# Fitting a nanobody to a HicB family antitoxin

A protein surface that mixes acidic and greasy side chains makes competing demands on a binder. Covering the greasy parts is favorable, but burying a carboxylate without a polar partner is costly. The Type II toxin-antitoxin system HicB family antitoxin from Glycomyces poses this problem across a strand, a helix and the neighboring loops.

Target sequence, possibly one domain of the protein: MTYKVTAKAWEHGWELHIEGIGVTQSEGFEDAEAMVRDYLELDGLDSASPIDITFEFRGSDSLQAA

Starting nanobody (VHH): QVQLQESGGGLVQAGGSLRLSCAASGGTSRLRGMAWFRQAPGKAREFAAGILFRDDSTDYEDSVKGRFTISRDNAKNTMYLQMNSLKPEDTAVYYCAATVILLRRPSRSEDRYDYWGKGTQVTVSS

Predicted starting complex, target first:
Amino acid sequence: MTYKVTAKAWEHGWELHIEGIGVTQSEGFEDAEAMVRDYLELDGLDSASPIDITFEFRGSDSLQAA
Amino acid sequence: QVQLQESGGGLVQAGGSLRLSCAASGGTSRLRGMAWFRQAPGKAREFAAGILFRDDSTDYEDSVKGRFTISRDNAKNTMYLQMNSLKPEDTAVYYCAATVILLRRPSRSEDRYDYWGKGTQVTVSS
């Protein structure tokens, strides 16, 4: 399964919007994939097949500005 | 749409106890945590207590630690705040708030909470 995640910077880290699924957050972007996988595991969406996670940044230039 | 309804507020003497309830209804399956905020007269609304649904981890504002206990009943989509040893400075409107964001710790930031109740008044007389 491939999950599309939109990452948005905010005051205390990153909002991670998992398309069609839900929202989580991380303090640093280096933890973003782990937090998304944790969300999917909680909902039972990670058990049957390899999971691929694709990140997209809001505004495409948000990473540089954060 | 998620709706939150507080109950259990009222007038109580200092040293007394109250138990607040917050019932969540509507599309509640996506809720990940809830919290109580309070607004005392003439002051900004501030965090009192929060709980995460995934592991029941909690956080408390320092002035209520040891006196307030947040809990929930997963089967009823209801959060509670047990308030013991109440003081006049606990007088406030208490608001229930809920989030769909999966957090590792309860957030003290209002902007992390997507849904809010209308509030219930707690008045502690000296």

All structures and outcomes here are computed predictions, and none comes from a binding assay. Residues are numbered sequentially along each chain, without an antibody numbering scheme. In each round, a script makes substitutions in the parent, the best design so far.

The binder starts with its CDR3 loop along the target strand V23 to Q25. Binder I101 lies across that strand, L102 hydrogen-bonds to V23 and T24 through the backbone, and L103 rests on Q25. Binder R32 in CDR1, R54 in CDR2 and R112 in CDR3 form salt bridges with target D43, D38 and E15, respectively.

## The strand edge and the surrounding charges

Round 1, R30F/L102R/L103Q, ranks far worse than the parent. Binder R30, in CDR1, only grazes target I21, whereas L102 nestles against target T24, Y39 and L42, and L103 covers Q25. The variant has no reliable placement on the target. Replacing both leucines with polar residues plausibly sacrifices nonpolar contact, though their effects cannot be separated from that of R30F.

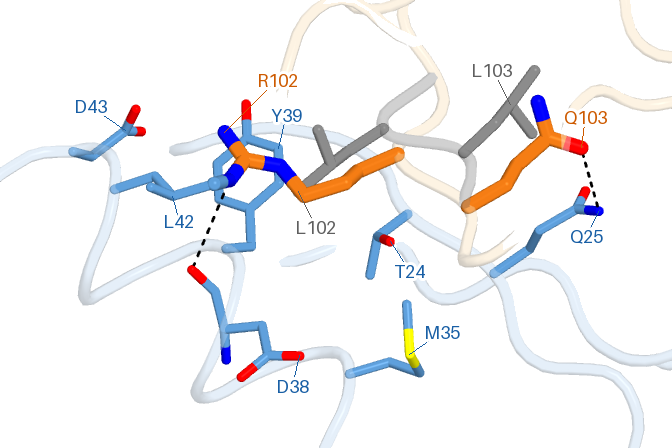
L102R/L103Q near target T24, Q25, Y39 and L42, with old side chains in gray, new ones in orange and target residues in blue. Each close-up shows one of several predicted models, with close polar atoms joined by dashes; the discussion ignores those that don't recur across predictions.

In round 2, R32G/R54E/L102E scores far below the parent. Binder R32 pairs with target D43 and hydrogen-bonds to Y39, while R54 pairs with D38 and leans on L42. The substitutions remove both positive charges and bring two carboxylates toward an acidic helix. Repulsion may explain why the model cannot settle on a complex.

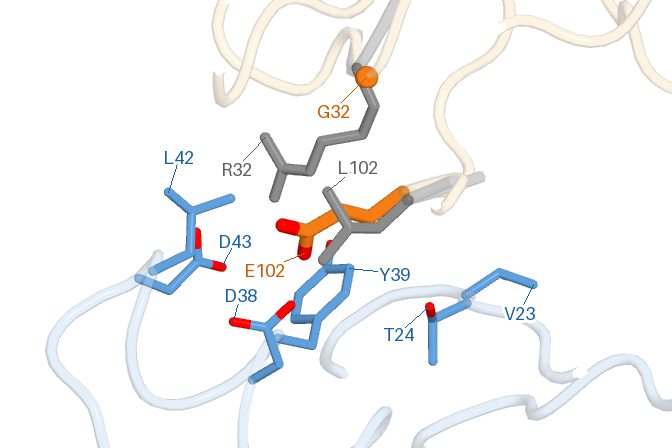
L102E/R32G, overlaid on the parent's pose, near target D38, Y39, L42 and D43.

L102Y/R104I/R112A, in round 3, comes out behind in the prediction. In the parent, binder R104 lies against target M35, and R112 rests on W10, pairs with E15 and hydrogen-bonds to Q25. Alanine cannot reproduce that network. With the variant's position uncertain, nothing shows how tyrosine itself suits the leucine's site.

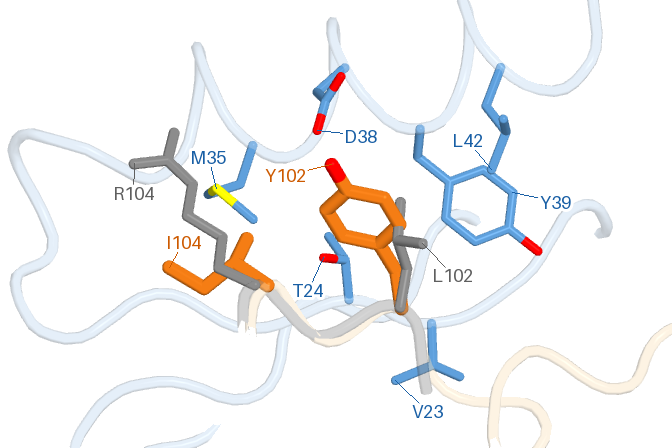
L102Y/R104I, overlaid on the parent's pose, near target T24, M35, Y39 and L42.

Round 4 tries R104G/R112N, which ranks far worse. Glycine has no side chain to cover target M35, and asparagine lacks the reach and charge that arginine offers target E15. No dependable binding geometry emerges, perhaps because CDR3 loses support on both sides of the strand.

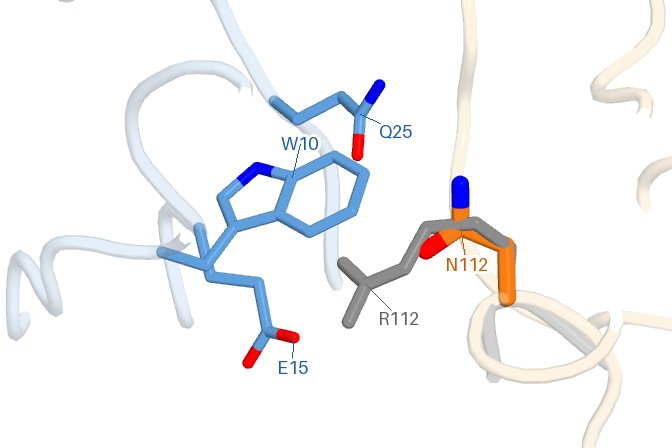
R112N, overlaid on the parent's pose, beside target W10, E15 and Q25.

V100D/L102A/R112V scores far below the parent in round 5. Binder V100 only brushes target V23, but aspartate puts a charge next to that nonpolar residue. Alanine shortens the side chain facing target Y39 and L42, and valine cannot pair with E15. Any of these could account for the unresolved complex.

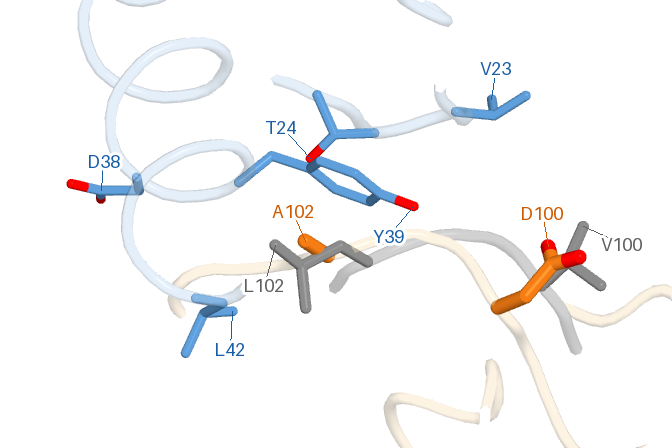
L102A/V100D near target V23, T24, Y39 and L42.

With R30P/I101Y/L103A, round 6 comes out far behind in the prediction, and the binder finds no convincing position. Binder I101 spans target V23, T24 and Q25, where a tyrosine ring may be too bulky. Alanine also trims the cover that L103 gives Q25, and proline restricts the CDR1 backbone.

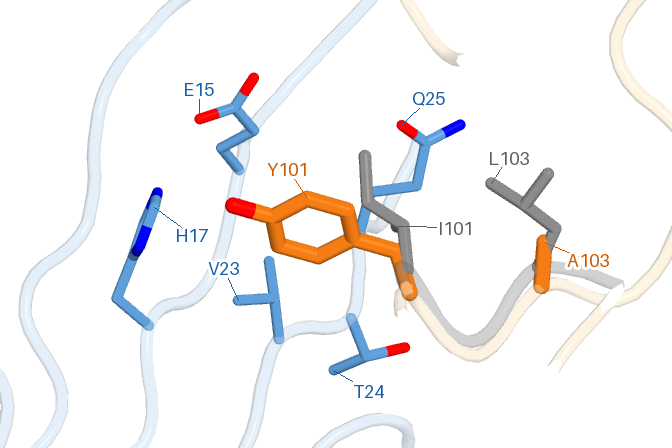
I101Y/L103A, overlaid on the parent's pose, near target V23, T24 and Q25.

Round 7 makes one substitution, L103R, and ranks worse. Leucine rests against target Q25, while the arginine variant cannot be placed with confidence. A compact nonpolar side chain appears to suit this position, and the target's overall acidity is no guarantee that an added positive charge will help.

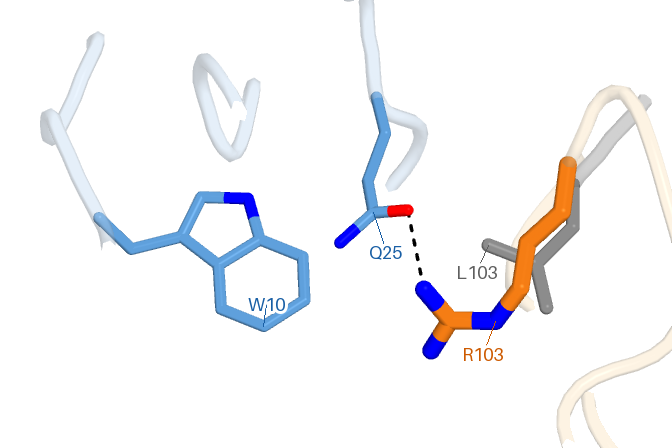
L103R beside target W10 and Q25.

## The W10 loop and the helix face

In round 8, S109Y scores above the parent. Serine at this CDR3 position makes no lasting contact with the target, whereas tyrosine lies against W10 and H12 in a target loop. Its broad ring probably helps by covering aromatic surface that serine cannot reach. S109Y is carried forward.

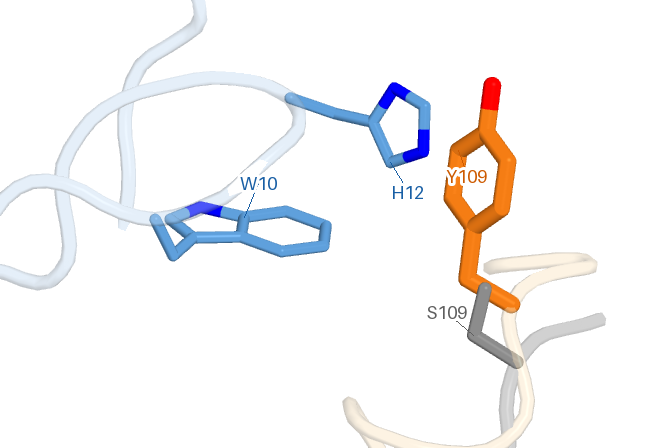
S109Y beside target W10 and H12.

Round 9, L102W/D111N, ranks far better than the parent. Tryptophan keeps the leucine's backbone hydrogen bonds to target V23 and T24. Its larger side chain touches T24, M35, D38, Y39, L42 and D43, and it adds a hydrogen bond to D43. An indole suits such a mixed surface because it combines a wide nonpolar face with an NH donor.

Binder residue 111, in CDR3, stays against target W10 while shedding its negative charge, and R112 gains close contact with E15. Binder R32 loses its hydrogen bond to Y39, and R54 its salt bridge to D38. The contacts point toward tryptophan as the larger contributor, but neither substitution is tested alone. Both enter the parent.

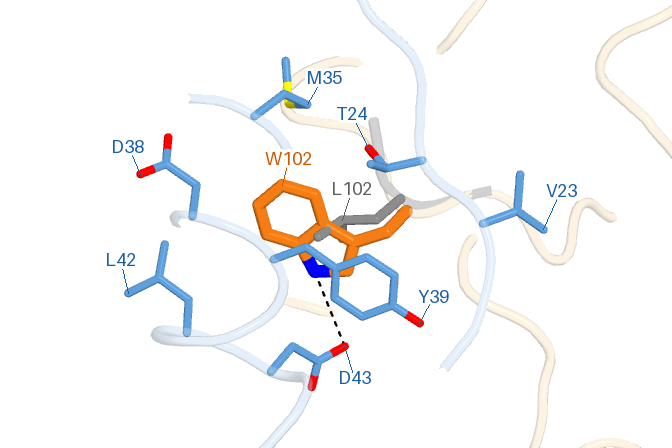
L102W among target V23, T24, M35, D38, Y39, L42 and D43.

V100L/I101H comes out far behind in the prediction in round 10. Leucine enlarges a binder residue that scarcely meets target V23, and histidine replaces the isoleucine along V23 to Q25 with a polar ring. The model gives no trustworthy arrangement, possibly because these changes disturb the backbone pairing of neighboring W102.

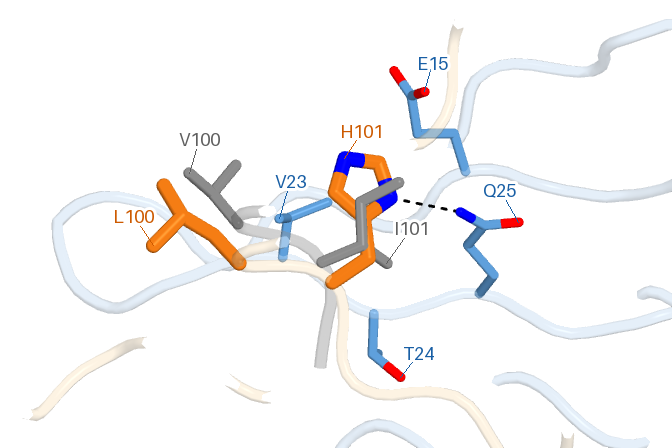
I101H/V100L near target E15, V23, T24 and Q25.

In round 11, W102F/R104Y/Y109N ranks far worse, with no well-defined complex. Phenylalanine lacks the indole's hydrogen-bond donor. Tyrosine cannot form the salt bridge that binder R104 now makes with target D38, and asparagine removes the ring lying on W10 and H12. The loss could come from the helix face, the loop or both.

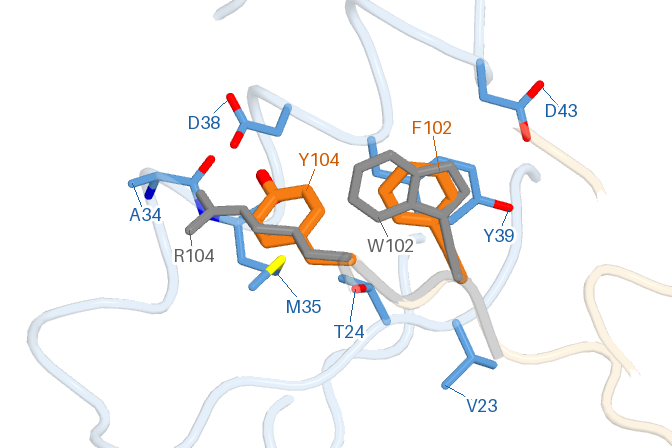
W102F/R104Y, overlaid on the parent's pose, near target M35, D38, Y39 and D43.

N111F alone scores far below the parent in round 12. Asparagine sits against target W10, and phenylalanine might seem a natural partner for that ring, yet the variant's placement is unreliable. The contacts do not reveal why, although crowding near binder Y109 and R112 is one possibility.

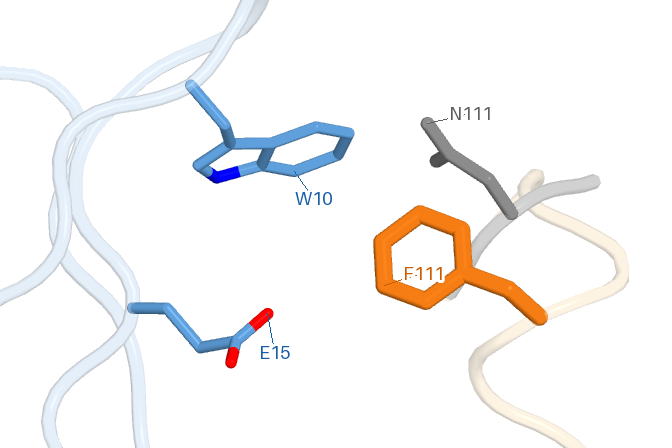
N111F beside target W10 and E15.

Round 13 brings Y109K/R112Y, which comes out far behind in the prediction. The binder still carries a ring and a positive charge here, but their positions are exchanged. Lysine replaces the ring on target W10 and H12, and tyrosine replaces the cation at E15. No clear pose results, suggesting that the location of each group matters.

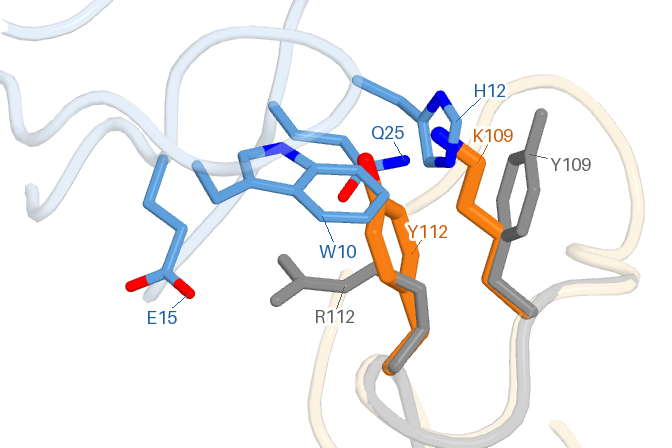
R112Y/Y109K, overlaid on the parent's pose, near target W10, H12, E15 and Q25.

## The acidic residues and the CDR3 flank

R54H/R104K/D114Q ranks better than the parent in round 14. Binder R54 has had no persistent contact since round 9, and histidine now settles against target D43. Lysine at 104 keeps the contact with M35 and the salt bridge to D38, and also fits closely against D38. Residue 114, in CDR3, has no stable target contact before or after, though glutamine removes a negative charge from a binder facing an acidic protein. The gain cannot be assigned to one substitution, and all three are kept.

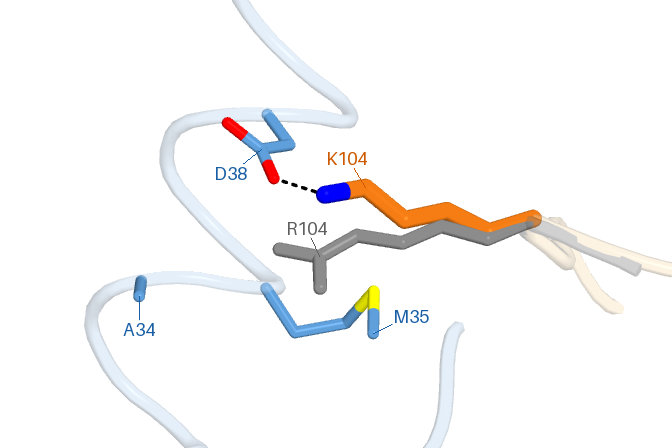
R104K beside target A34, M35 and D38.

In round 15, R112F scores below the parent. Phenylalanine touches target W10, H12 and Q25 but gives up the salt bridge to E15 and the hydrogen bond to Q25. Binder N111 gains hydrogen bonds to target E11 and H12. However, binder I101 loses contact with V23, Y109 loses contact with W10, and W102 no longer hydrogen-bonds to D43. These scattered losses suggest that arginine helps position the whole CDR3 loop.

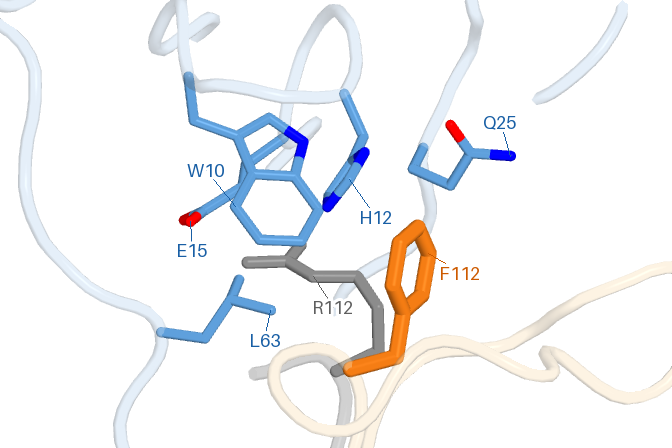
R112F near target W10, H12, E15 and Q25.

Round 16, W102F/K104G/R112V, ranks far worse. Phenylalanine preserves the backbone hydrogen bonds and most of the helix contacts but no longer reaches target D43. Glycine just skims M35, and valine touches only W10, so the salt bridges to D38 and E15 and the hydrogen bond to Q25 disappear. Binder H54 picks up contact with L42. The combined result suggests that nonpolar contact cannot make up for leaving these acids without partners.

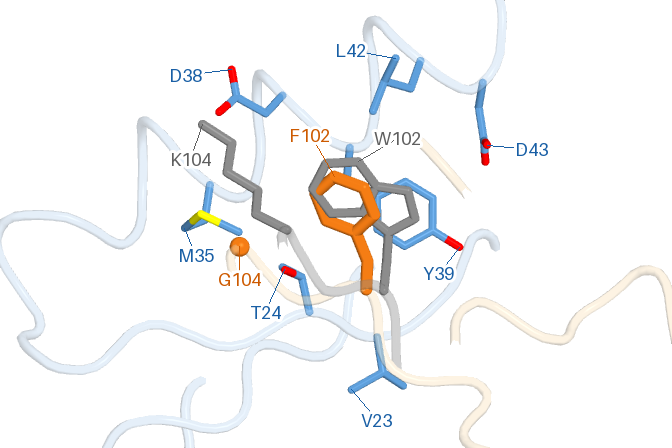
W102F/K104G near target M35, D38, Y39, L42 and D43.

R32A/Y109F/N111A comes out far behind in the prediction in round 17, with the binder's position left uncertain. Alanine at 32 removes a salt bridge to target D43, and alanine at 111 shortens a side chain touching W10. Phenylalanine keeps a ring for W10 and H12, so this result does not establish that the tyrosine hydroxyl is needed.

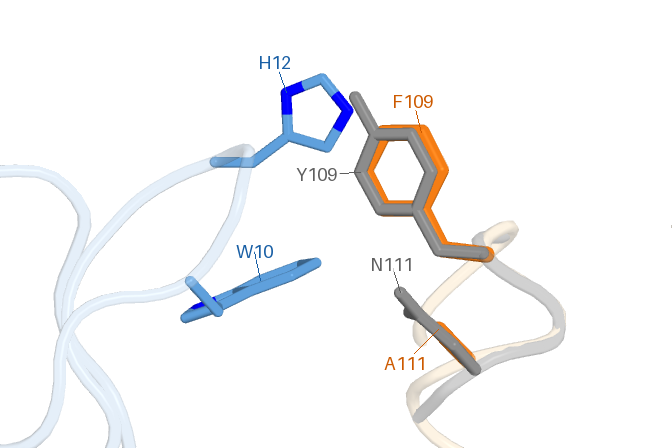
Y109F/N111A, overlaid on the parent's pose, near target W10 and H12.

In round 18, N111I scores below the parent. Asparagine rests against target W10, whereas isoleucine only grazes W10 and Q25, and binder R112 loses its close fit against E15. Taken with N111F, this suggests that a small polar side chain fits here better than a bulkier nonpolar one.

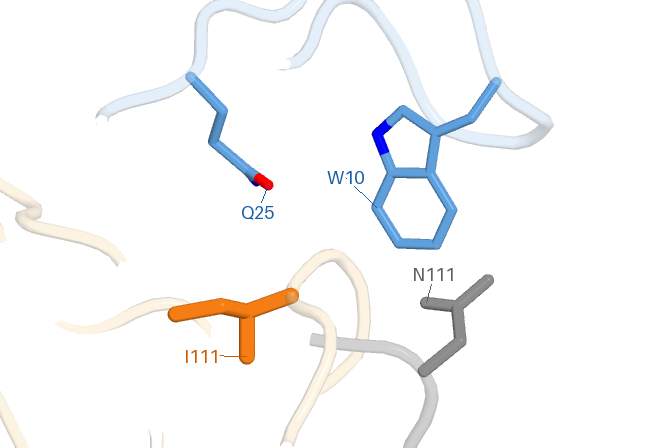
N111I beside target W10 and Q25, with the parent overlaid on the variant's pose.

## The whole interface

The best design is the one from round 14, which carries R54H/L102W/R104K/S109Y/D111N/D114Q. It ranks far better than the starting nanobody, and its interface is modelled with confidence.

Its sequence: QVQLQESGGGLVQAGGSLRLSCAASGGTSRLRGMAWFRQAPGKAREFAAGILFHDDSTDYEDSVKGRFTISRDNAKNTMYLQMNSLKPEDTAVYYCAATVIWLKRPSRYENRYQYWGKGTQVTVSS

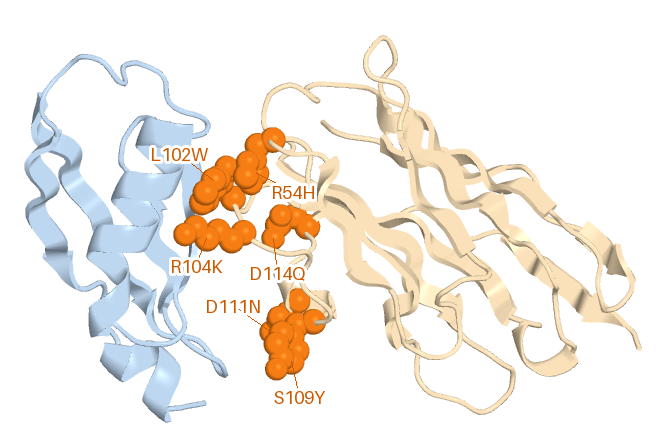
The final complex, with the target in pale blue, the binder in pale orange and side chains that differ from the start as orange spheres.

The predictions favor a CDR3 that pairs its backbone with target V23 and T24 and sets a large aromatic side chain against the helix. Binder W102 does both and also hydrogen-bonds to D43. On either side, aliphatic I101 and L103 cover the strand. The target's W10 and H12 are well served by a ring at binder position 109, with a small polar residue such as asparagine at 111.

Positive charge is favored where it meets a particular acid: binder R112 at target E15, K104 at D38 and R32 at D43, with H54 alongside. The evidence is most direct for R112, the only one of these changed on its own.

The predictions argue against arginine at 103, bulky nonpolar residues at 111 and phenylalanine in place of R112. Less directly, since these changes come in combinations, they disfavor rings at 101, small or charged residues at 102, and stripping the binder of its salt bridges or adding acids opposite the target's own.